Side-chain edits in a minibinder designed against a bacterial GmrSD domain

The target is the GmrSD restriction endonucleases N-terminal domain-containing protein from Bacteria.

Target sequence: MKVHEFTGMLEKGRFLIPSFQREFVWDQGGIIKLWESLYRFYPIGSILCWETDIRLNIHRKVGGVIFKDLPNDVRERVYILDGQQRATALLLPLVGREWKTTGEKAFDYTLYFDATDESFFFAHELNRRKRNVPQGFLICLGGMVRDDRSMMNAASREPGFGQAISKSIAQLARIFSDYNLSLIRIKGYDIPAVREIFERINQEGKALTSMDIMIARTFRDYEYPVEEDLFK

Starting minibinder: GDAEYQARLQELQQQFQERRRDIREEFKRRVSRLDPNSPEYKEQLAEAKQFYRQNLLINLIIFAAYVQLARERHRRQQ

Modelled complex:
């Protein structure tokens, strides 16, 4: 799946981020490192998705982006079970601001690319960079998604435009046209399938604790539309 | 080979236990903030328990998915 397709679907609620125990940890250096990997076409890891008609609680707001659930008459949902930090690190640089309600400083996650040194930087460094770099060489990633030709055209009018700048901007654009995200899609896991997988793992690998068996037994308390004998 | 596969299984088991610990601690935090004397207490406690159970289910699915992928990769390498 292409990066902009995935982030667009995430914004529209076609991928949902379920509520987890841990809050998402926003590491500014980690976000930059992810985009550096995309620029070089290095693997960034997989995103694990679960397609199900089970309703899970979701995060409604992450980094200033409001996540909307789908209407109640939409039966199937796709939840991101793993890779939520990567999913958000793809999205926030393109669309997001963060508003902190806990008294922490608000952070603008808007990400730029400096075509002169091929580096990524956050919006709070933009004014410093402008002192030494023509504005047309400082590419807003969200702008590249909306209109990459406009970004190249603006750069072509700046003093110092040449083959090196053109190649850097073209390489940045290839992230959105050519990079393929690795998605792992799981369909149709129900309570029996999960329990059977646990039993096999206990037989083949290092013994899981009786806690894992006890967790499988407690599935009856979840009021799923599954046969009760599946919890034995 | 086999050593890499066993190391991956141990890593997945450790990640599963770590996520389970985190889920349990968050559940404790949510319950500790409830007022037992509130008229909403029963409903709020049931919501915290549902959060706990849903996240345990999610943790099981993540673990099962990655173990299955690791087994498939190991089988293909043989």
């Amino acid at each position: 799946m292409k990066v902009h397709e995935f982030t667009g679907m995430l914004e529209k609620g076609r991928f949902l981020i379920p509520s987890f125990q841990r809050e998402f940890v926003w590491d500014q250096g980690g976000i930059i490192k992810l985009w550096e990997s995309l620029y070089r076409f290095y693997p960034i890891g997989s995103i694990l998705c679960w397609e199900t008609d089970i309703r899970l609680n979701i995060h409604r707001k992450v980094g200033g982006v409001i996540f909307k659930d789908l209407p109640n008459d939409v039966r199937e949902r796709v939840y991101i079970l793993d890779g939520q930090q990567r999913a958000t690190a793809l999205l926030l640089p393109l669309v997001g601001r963060e508003w902190k309600t806990t008294g922490e400083k608000a952070f603008d996650y808007t990400l730029y690319f400096d075509a002169t040194d091929e580096s990524f930087f956050f919006a709070h460094e933009l004014n410093r960079r402008k002192r030494n770099v023509p504005q047309g060489f400082l590419i807003c990633l969200g702008g590249m998604v909306r209109d990459d030709r406009s970004m190249m055209n603006a750069a072509s009018r700046e003093p110092g435009f040449g083959q090196a700048i053109s190649k850097s901007i073209a390489q940045l654009a290839r992230i959105f046209s050519d990079y393929n995200l690795s998605l792992i899609r799981i369909k149709g896991y129900d309570i029996p399938a999960v329990r059977e997988i646990f039993e096999r793992i206990n037989q083949e690998g290092k013994a899981l604790t009786s806690m894992d068996i006890m967790i499988a037994r407690t599935f009856r308390d979840y009021e799923y539309p599954v046969e009760e004998d599946l919890f034995k | 080979g086999d050593a890499e596969y066993q190391a991956r299984l141990q890593e997945l088991q450790q990640q599963f236990q770590e996520r389970r610990r985190d889920i349990r601690e968050e559940f404790k935090r949510r319950v500790s903030r409830l007022d037992p004397n509130s008229p909403e207490y029963k409903e709020q406690l049931a919501e915290a328990k549902q959060f706990y159970r849903q996240n345990l289910l999610i943790n099981l699915i993540i673990f099962a998915a990655y173990v299955q992928l690791a087994r498939e990769r190991h089988r293909r390498q043989q």

All structures and outcomes below are model predictions, and none is an experimental measurement.

1. Ile62→Phe greatly underperforms the starting design in silico, which remains the template (the best design so far). Ile62, on the binder's second helix, rests against the target's Leu48 and Leu81, whereas the mutant cannot be placed reliably. An aromatic ring is probably too bulky here.

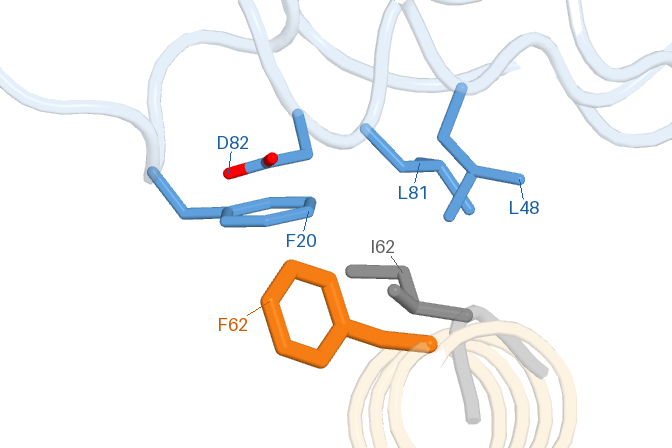
Ile62→Phe near target Leu48 and Leu81, with the old side chain gray, the new one orange and target residues blue. The close-ups each come from a single predicted structure, whose polar contacts are dashed; the text follows the consensus of the predictions, so the two can differ.

2. Glu26→Asp + Leu60→Glu also underperforms by a wide margin. Leu60 lies against the target's Val194, Phe198, Ile215 and Phe219, but glutamate only grazes Met214 in a different pose. Binder position 26 makes no lasting contact either way, so charge on a hydrophobic patch is the likelier cause.

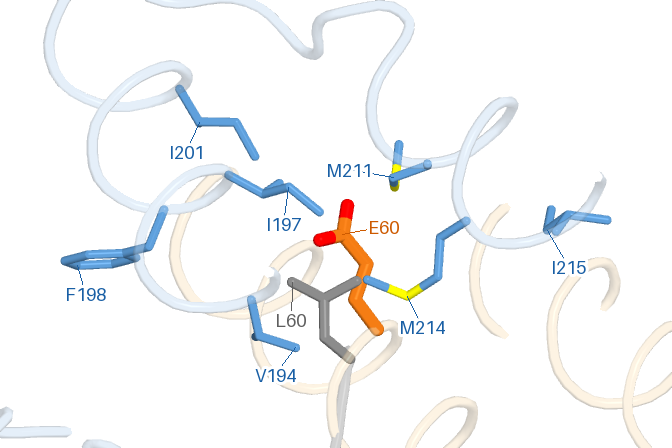
Leu60→Glu with target Val194, Phe198, Met214 and Ile215.

3. Phe16→Tyr + Arg29→Lys + Leu69→Phe performs on a par with the template and is not kept. As the pose shifts, binder position 16, on the first helix, trades packing on the target's Phe198 for a hydrogen bond to Asp212, and position 69 leaves the target's Ile184. Position 29 stays uninvolved.

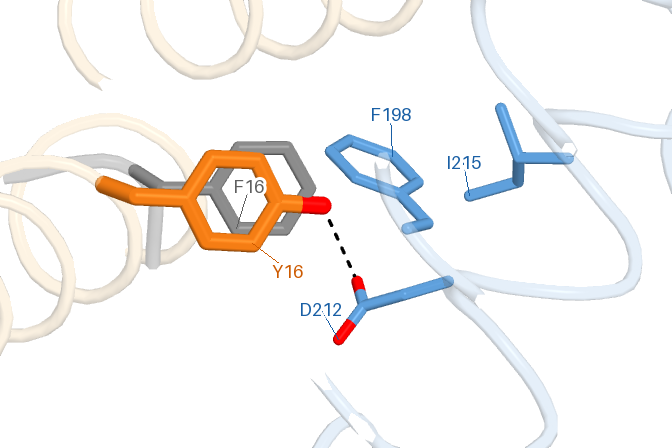
Phe16→Tyr with target Phe198, Asp212 and Ile215.

4. With Arg24→Asn + Glu26→Ile + Phe63→Asp, the mutant heavily underperforms in silico. No dependable pose emerges. Of the replaced residues, only Phe63 steadily touches the target, at Phe198 and Ile201, nonpolar partners that presumably suit aspartate poorly.

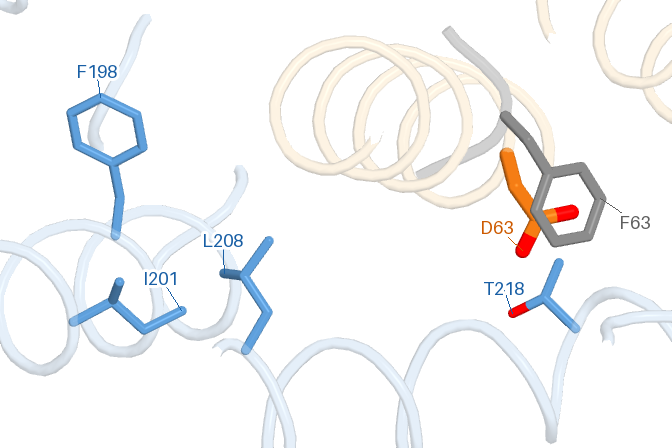
Phe63→Asp with target Phe198 and Ile201.

5. Phe51→Tyr + Ile62→Phe falls far short of the template. Phe51 normally leans on the target's Phe20, but the mutant's placement is uncertain. Since Ile62→Phe alone does the same, little can be learned about the tyrosine.

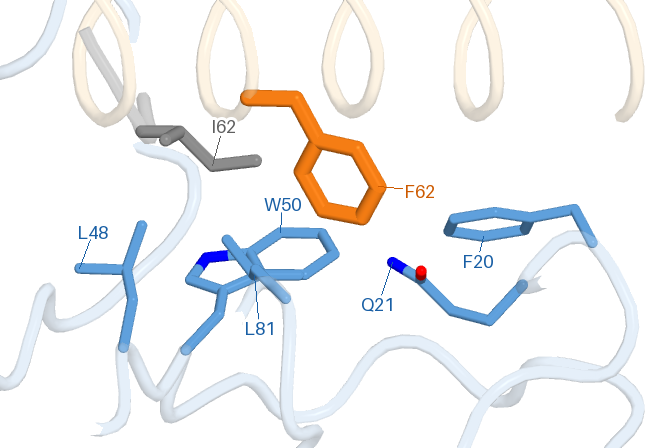
Ile62→Phe with target Phe20, Leu48 and Leu81.

6. Arg20→Glu + Leu56→Pro underperforms severely. Arg20 only brushes the target's Asp212 and the binder's Leu56 has no stable partner, so lost contacts hardly explain why no reliable pose is found. Proline may disrupt the second helix, or glutamate may repel Asp212.

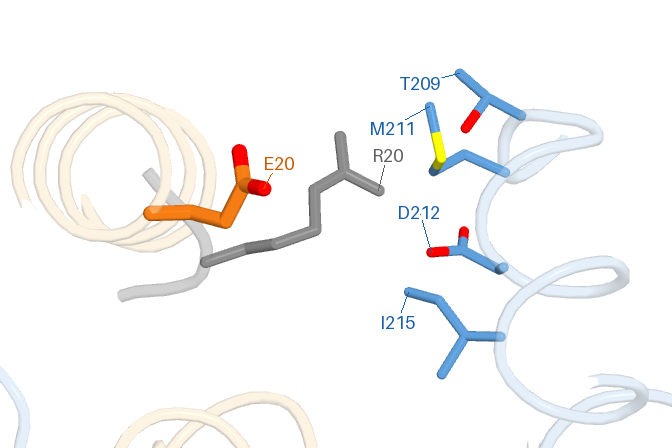
Arg20→Glu near target Met211 and Asp212, with the mutant laid onto the template's pose.

7. Glu25→Pro + Leu69→Phe roughly matches the template, which is retained. Binder position 25 has no steady contact, and position 69 again lets go of the target's Ile184, suggesting that this contact is dispensable. The shifted pose gains some packing elsewhere and loses some.

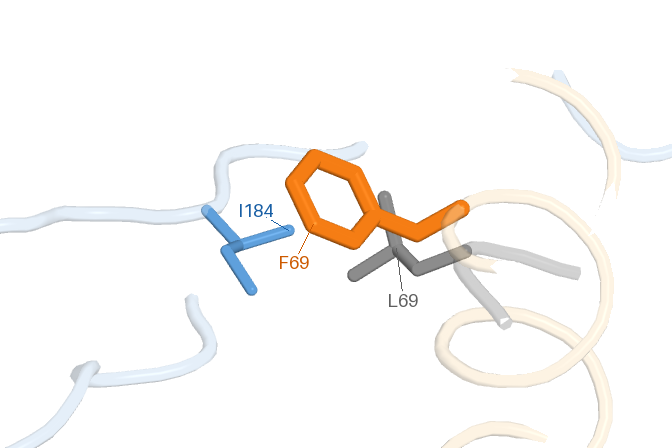
Leu69→Phe beside target Ile184.

8. The single edit Ile58→Pro markedly underperforms in silico. Ile58 nestles among the target's Pro18, Phe20, Leu56 and Leu81; proline, in a different pose, keeps only Phe20 and Leu56. It probably fills the site less well, and it lacks the backbone NH that a helix uses for hydrogen bonding.

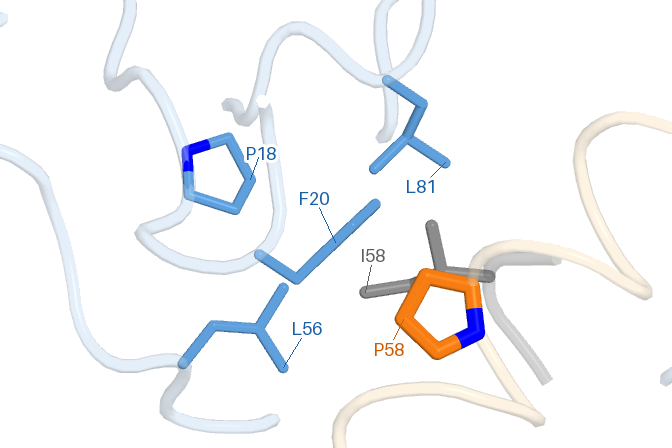
Ile58→Pro among target Pro18, Phe20, Leu56 and Leu81.

9. Asp22→Asn + Gln54→Val + Leu60→Met underperforms the template. Valine loses Gln54's hydrogen bond to the backbone of the target's Asn57 and most of its contact with target Leu56. Methionine keeps the target's Ile215 and Phe219 but exchanges Val194 and Phe198 for Tyr224, while binder position 22 loses a marginal contact. The costs cannot be separated.

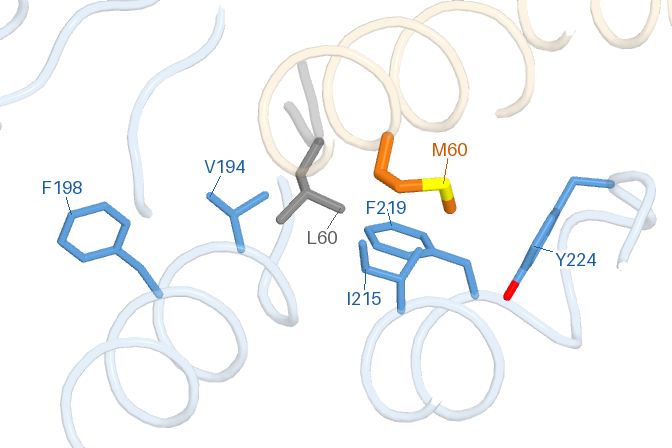
Leu60→Met with target Val194, Phe198, Ile215, Phe219 and Tyr224.

10. The template outperforms Glu25→Asp + Tyr66→Met in silico. Tyr66 lies against the target's Leu48 and Asp82 and hydrogen-bonds to the latter; methionine has no hydroxyl and scarcely reaches Leu48. As binder position 25 has no steady partner, the tyrosine is probably what is missed.

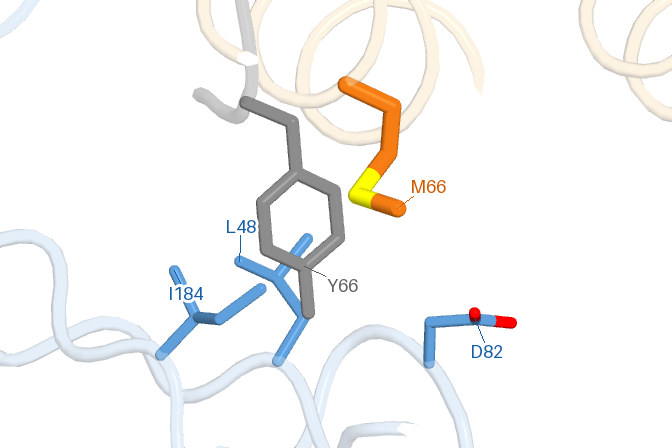
Tyr66→Met with target Leu48, Asp82 and Ile184.

11. Ala64→Glu makes no appreciable difference and is set aside. Alanine just meets the target's Ile197, whereas glutamate lies against its Phe219. That gain may be offset by the shifted pose, in which the binder's Phe63 and Val67 leave target Phe198 and Ile201, respectively.

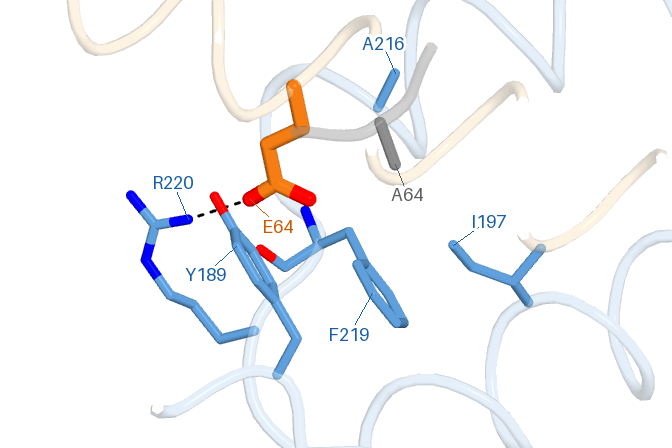
Ala64→Glu with target Ile197 and Phe219.

12. Ile58→Glu underperforms drastically. The packing against the target's Pro18, Phe20, Leu56 and Leu81 gives way to no credible pose. Glutamate suits helices, so the likely problem is burying a charge among nonpolar side chains.

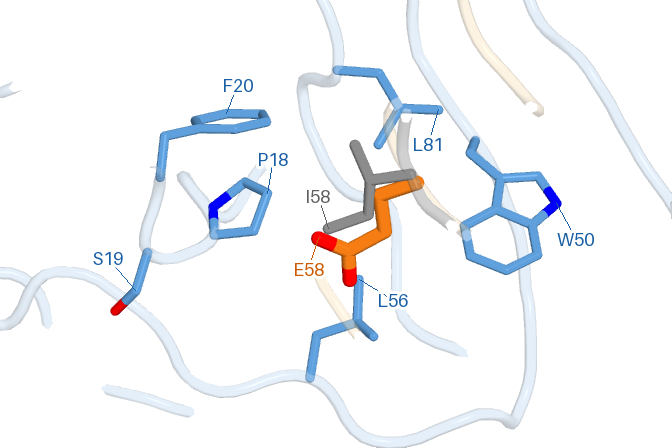
Ile58→Glu near target Pro18, Phe20, Leu56 and Leu81, with the mutant laid onto the template's pose.

13. For Gln13→Ala + Glu25→Ala + Leu60→Arg, the outcome is a large underperformance in silico. The mutant cannot be positioned with confidence. Removing Gln13's contact with the target's Leu208 may contribute, but together with mutant 2 the result suggests that binder position 60 tolerates neither charge.

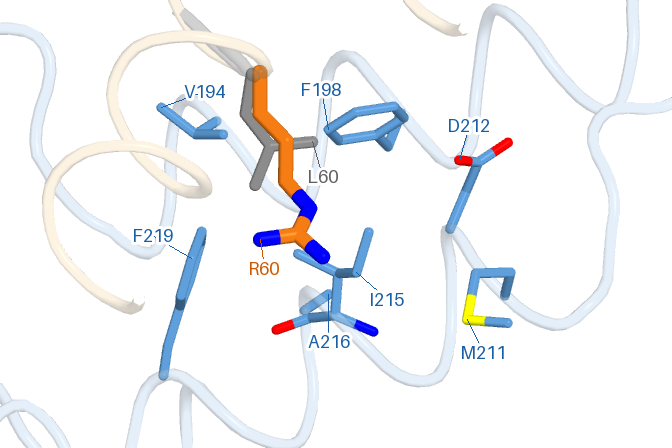
Leu60→Arg near target Val194, Phe198, Ile215 and Phe219, with the mutant laid onto the template's pose.

14. Gln54→Leu + Ile58→Met + Arg71→Tyr trails the template by a long way. Leu54 gives up the hydrogen bond to the target's Asn57 and moves to its Phe20 and Tyr224. Met58 touches target Phe20 and Trp50 but loses Pro18, Leu56 and Leu81. Tyr71 cannot form Arg71's salt bridge with target Glu204. Any of these losses could matter.

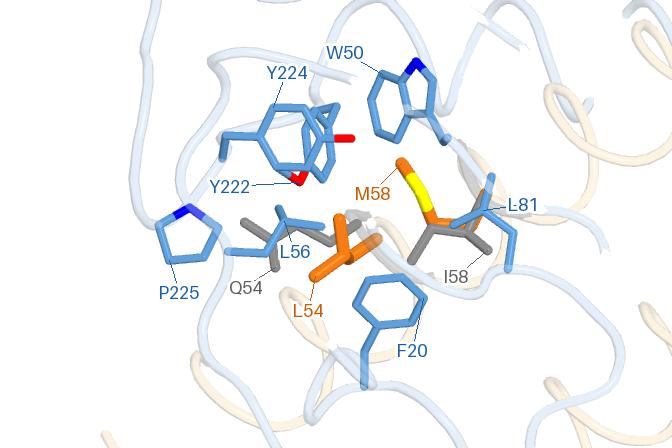
Ile58→Met and Gln54→Leu with target Phe20, Trp50, Leu56, Leu81 and Tyr224.

15. Arg33→Glu + Asn55→Trp + Leu60→Met outperforms the template in silico and replaces it. Asn55 touches the target's Phe20, and the broad tryptophan ring covers Pro18 as well. Target Phe20 now also meets the binder's Ile23 and Glu26 but loses Ile58. Met60 retains only target Phe219, and binder position 33 stays uninvolved. Tryptophan is the plausible contributor, though it is not tested alone.

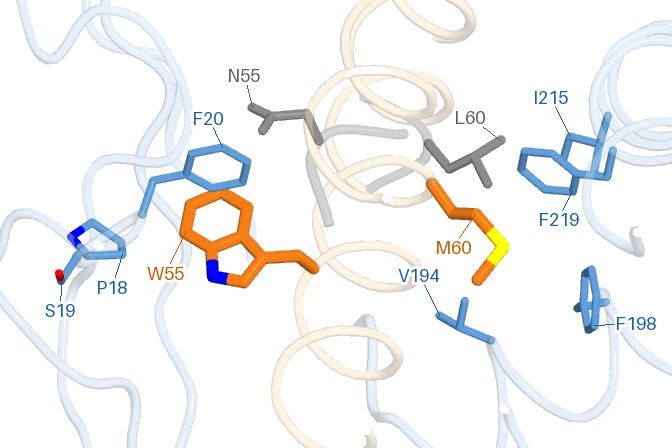
Leu60→Met and Asn55→Trp with target Pro18, Phe20, Phe198 and Phe219.

16. Ile61→Val outperforms this new template and is carried forward. Isoleucine here touches only the target's Trp50, while valine also reaches Leu81 and Val194. The smaller side chain may let the helix settle better: the binder's Leu57 gains target Trp50, and its Arg30 and Gln54 hydrogen-bond to the backbone of target Phe20 and Asn57, respectively.

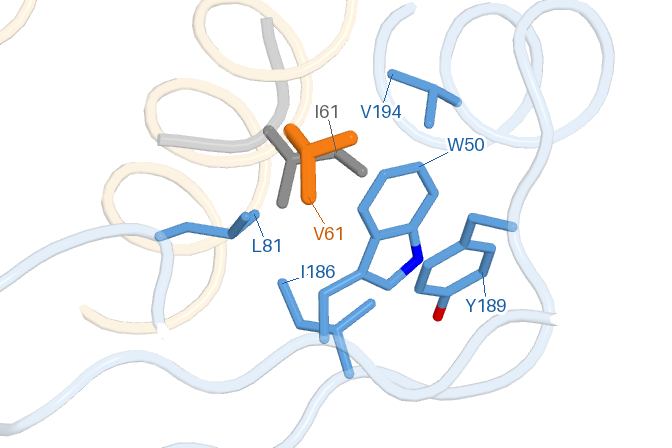
Ile61→Val with target Trp50, Leu81 and Val194.

17. Arg24→His + Trp55→Val substantially underperforms in silico, leaving the template unchanged. Trp55 spans the target's Pro18, Ser19 and Phe20 and hydrogen-bonds to the Ser19 backbone; valine keeps only Phe20. The binder's Ile23, Glu26 and Arg30 also lose that residue, although Ile58 regains it. With no steady contact at binder position 24, the evidence points to the tryptophan.

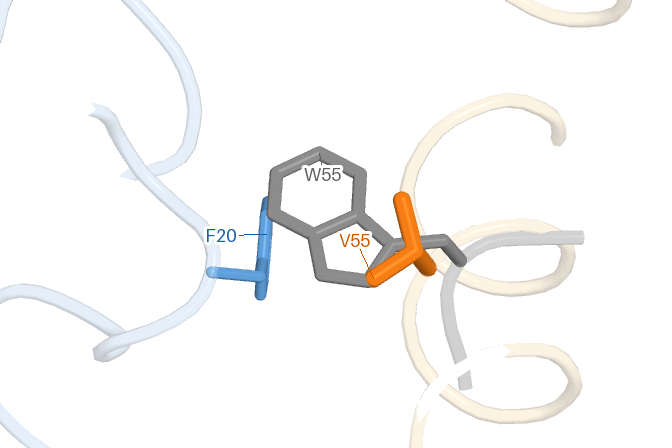
Trp55→Val beside target Phe20, with the old binder laid onto the new pose.

18. Arg20→Tyr + Phe51→Leu outperforms the template and takes its place. Arg20 has no lasting partner, whereas tyrosine hydrogen-bonds to the target's Asp221. Binder position 51 moves from target Phe20 to Asn57. In the shifted pose, the binder's Tyr5 gains a hydrogen bond to target Glu204, while its Arg30 loses the one to target Phe20. Either edit could be responsible.

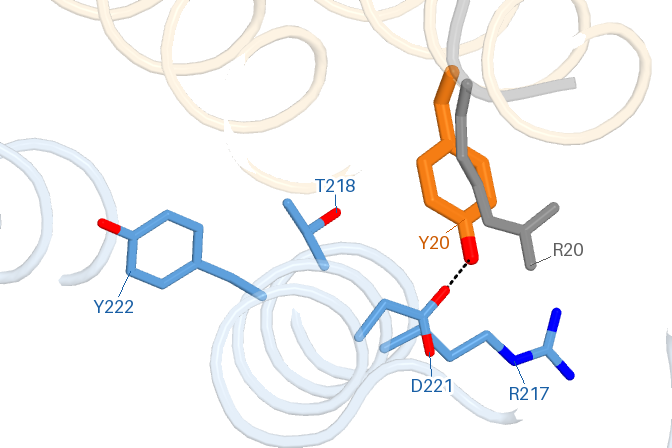
Arg20→Tyr with target Arg217, Thr218, Asp221 and Tyr222.

Mutant 18 is the best design overall and far outperforms the start in silico, with a confidently predicted interface. It carries Arg20→Tyr + Arg33→Glu + Phe51→Leu + Asn55→Trp + Leu60→Met + Ile61→Val.

Final minibinder: GDAEYQARLQELQQQFQERYRDIREEFKRRVSELDPNSPEYKEQLAEAKQLYRQWLLINMVIFAAYVQLARERHRRQQ

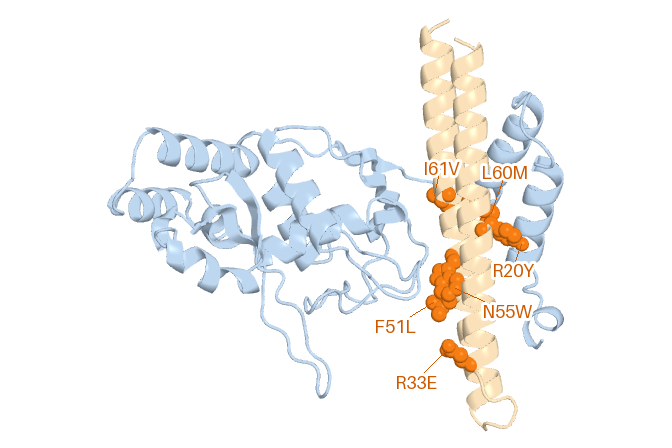
The final complex, with the target pale blue, the binder pale orange and side chains that differ from the start as orange spheres.

The predictions favor a closely fitted hydrophobic face on the binder's second helix. They prefer isoleucine at 58, against the target's Pro18, Phe20, Leu56 and Leu81; valine at 61, against its Trp50 and Leu81; and isoleucine at 62, against its Leu48 and Leu81. Evidence from combined edits supports leucine or methionine at 60 and phenylalanine at 63, both facing the target's Phe198, and tryptophan at 55, over its Ser19 and Phe20.

Around this core, the predictions appear to favor hydrogen bonds from the binder's Gln54, Tyr66 and Tyr20 to the target's Asn57, Asp82 and Asp221, respectively. Binder positions 64 and 69 seem more forgiving. The changes to avoid are glutamate or proline at 58, an aromatic ring at 62 and, by inference, charge at 60 or 63, proline at 56 and a small side chain at 55.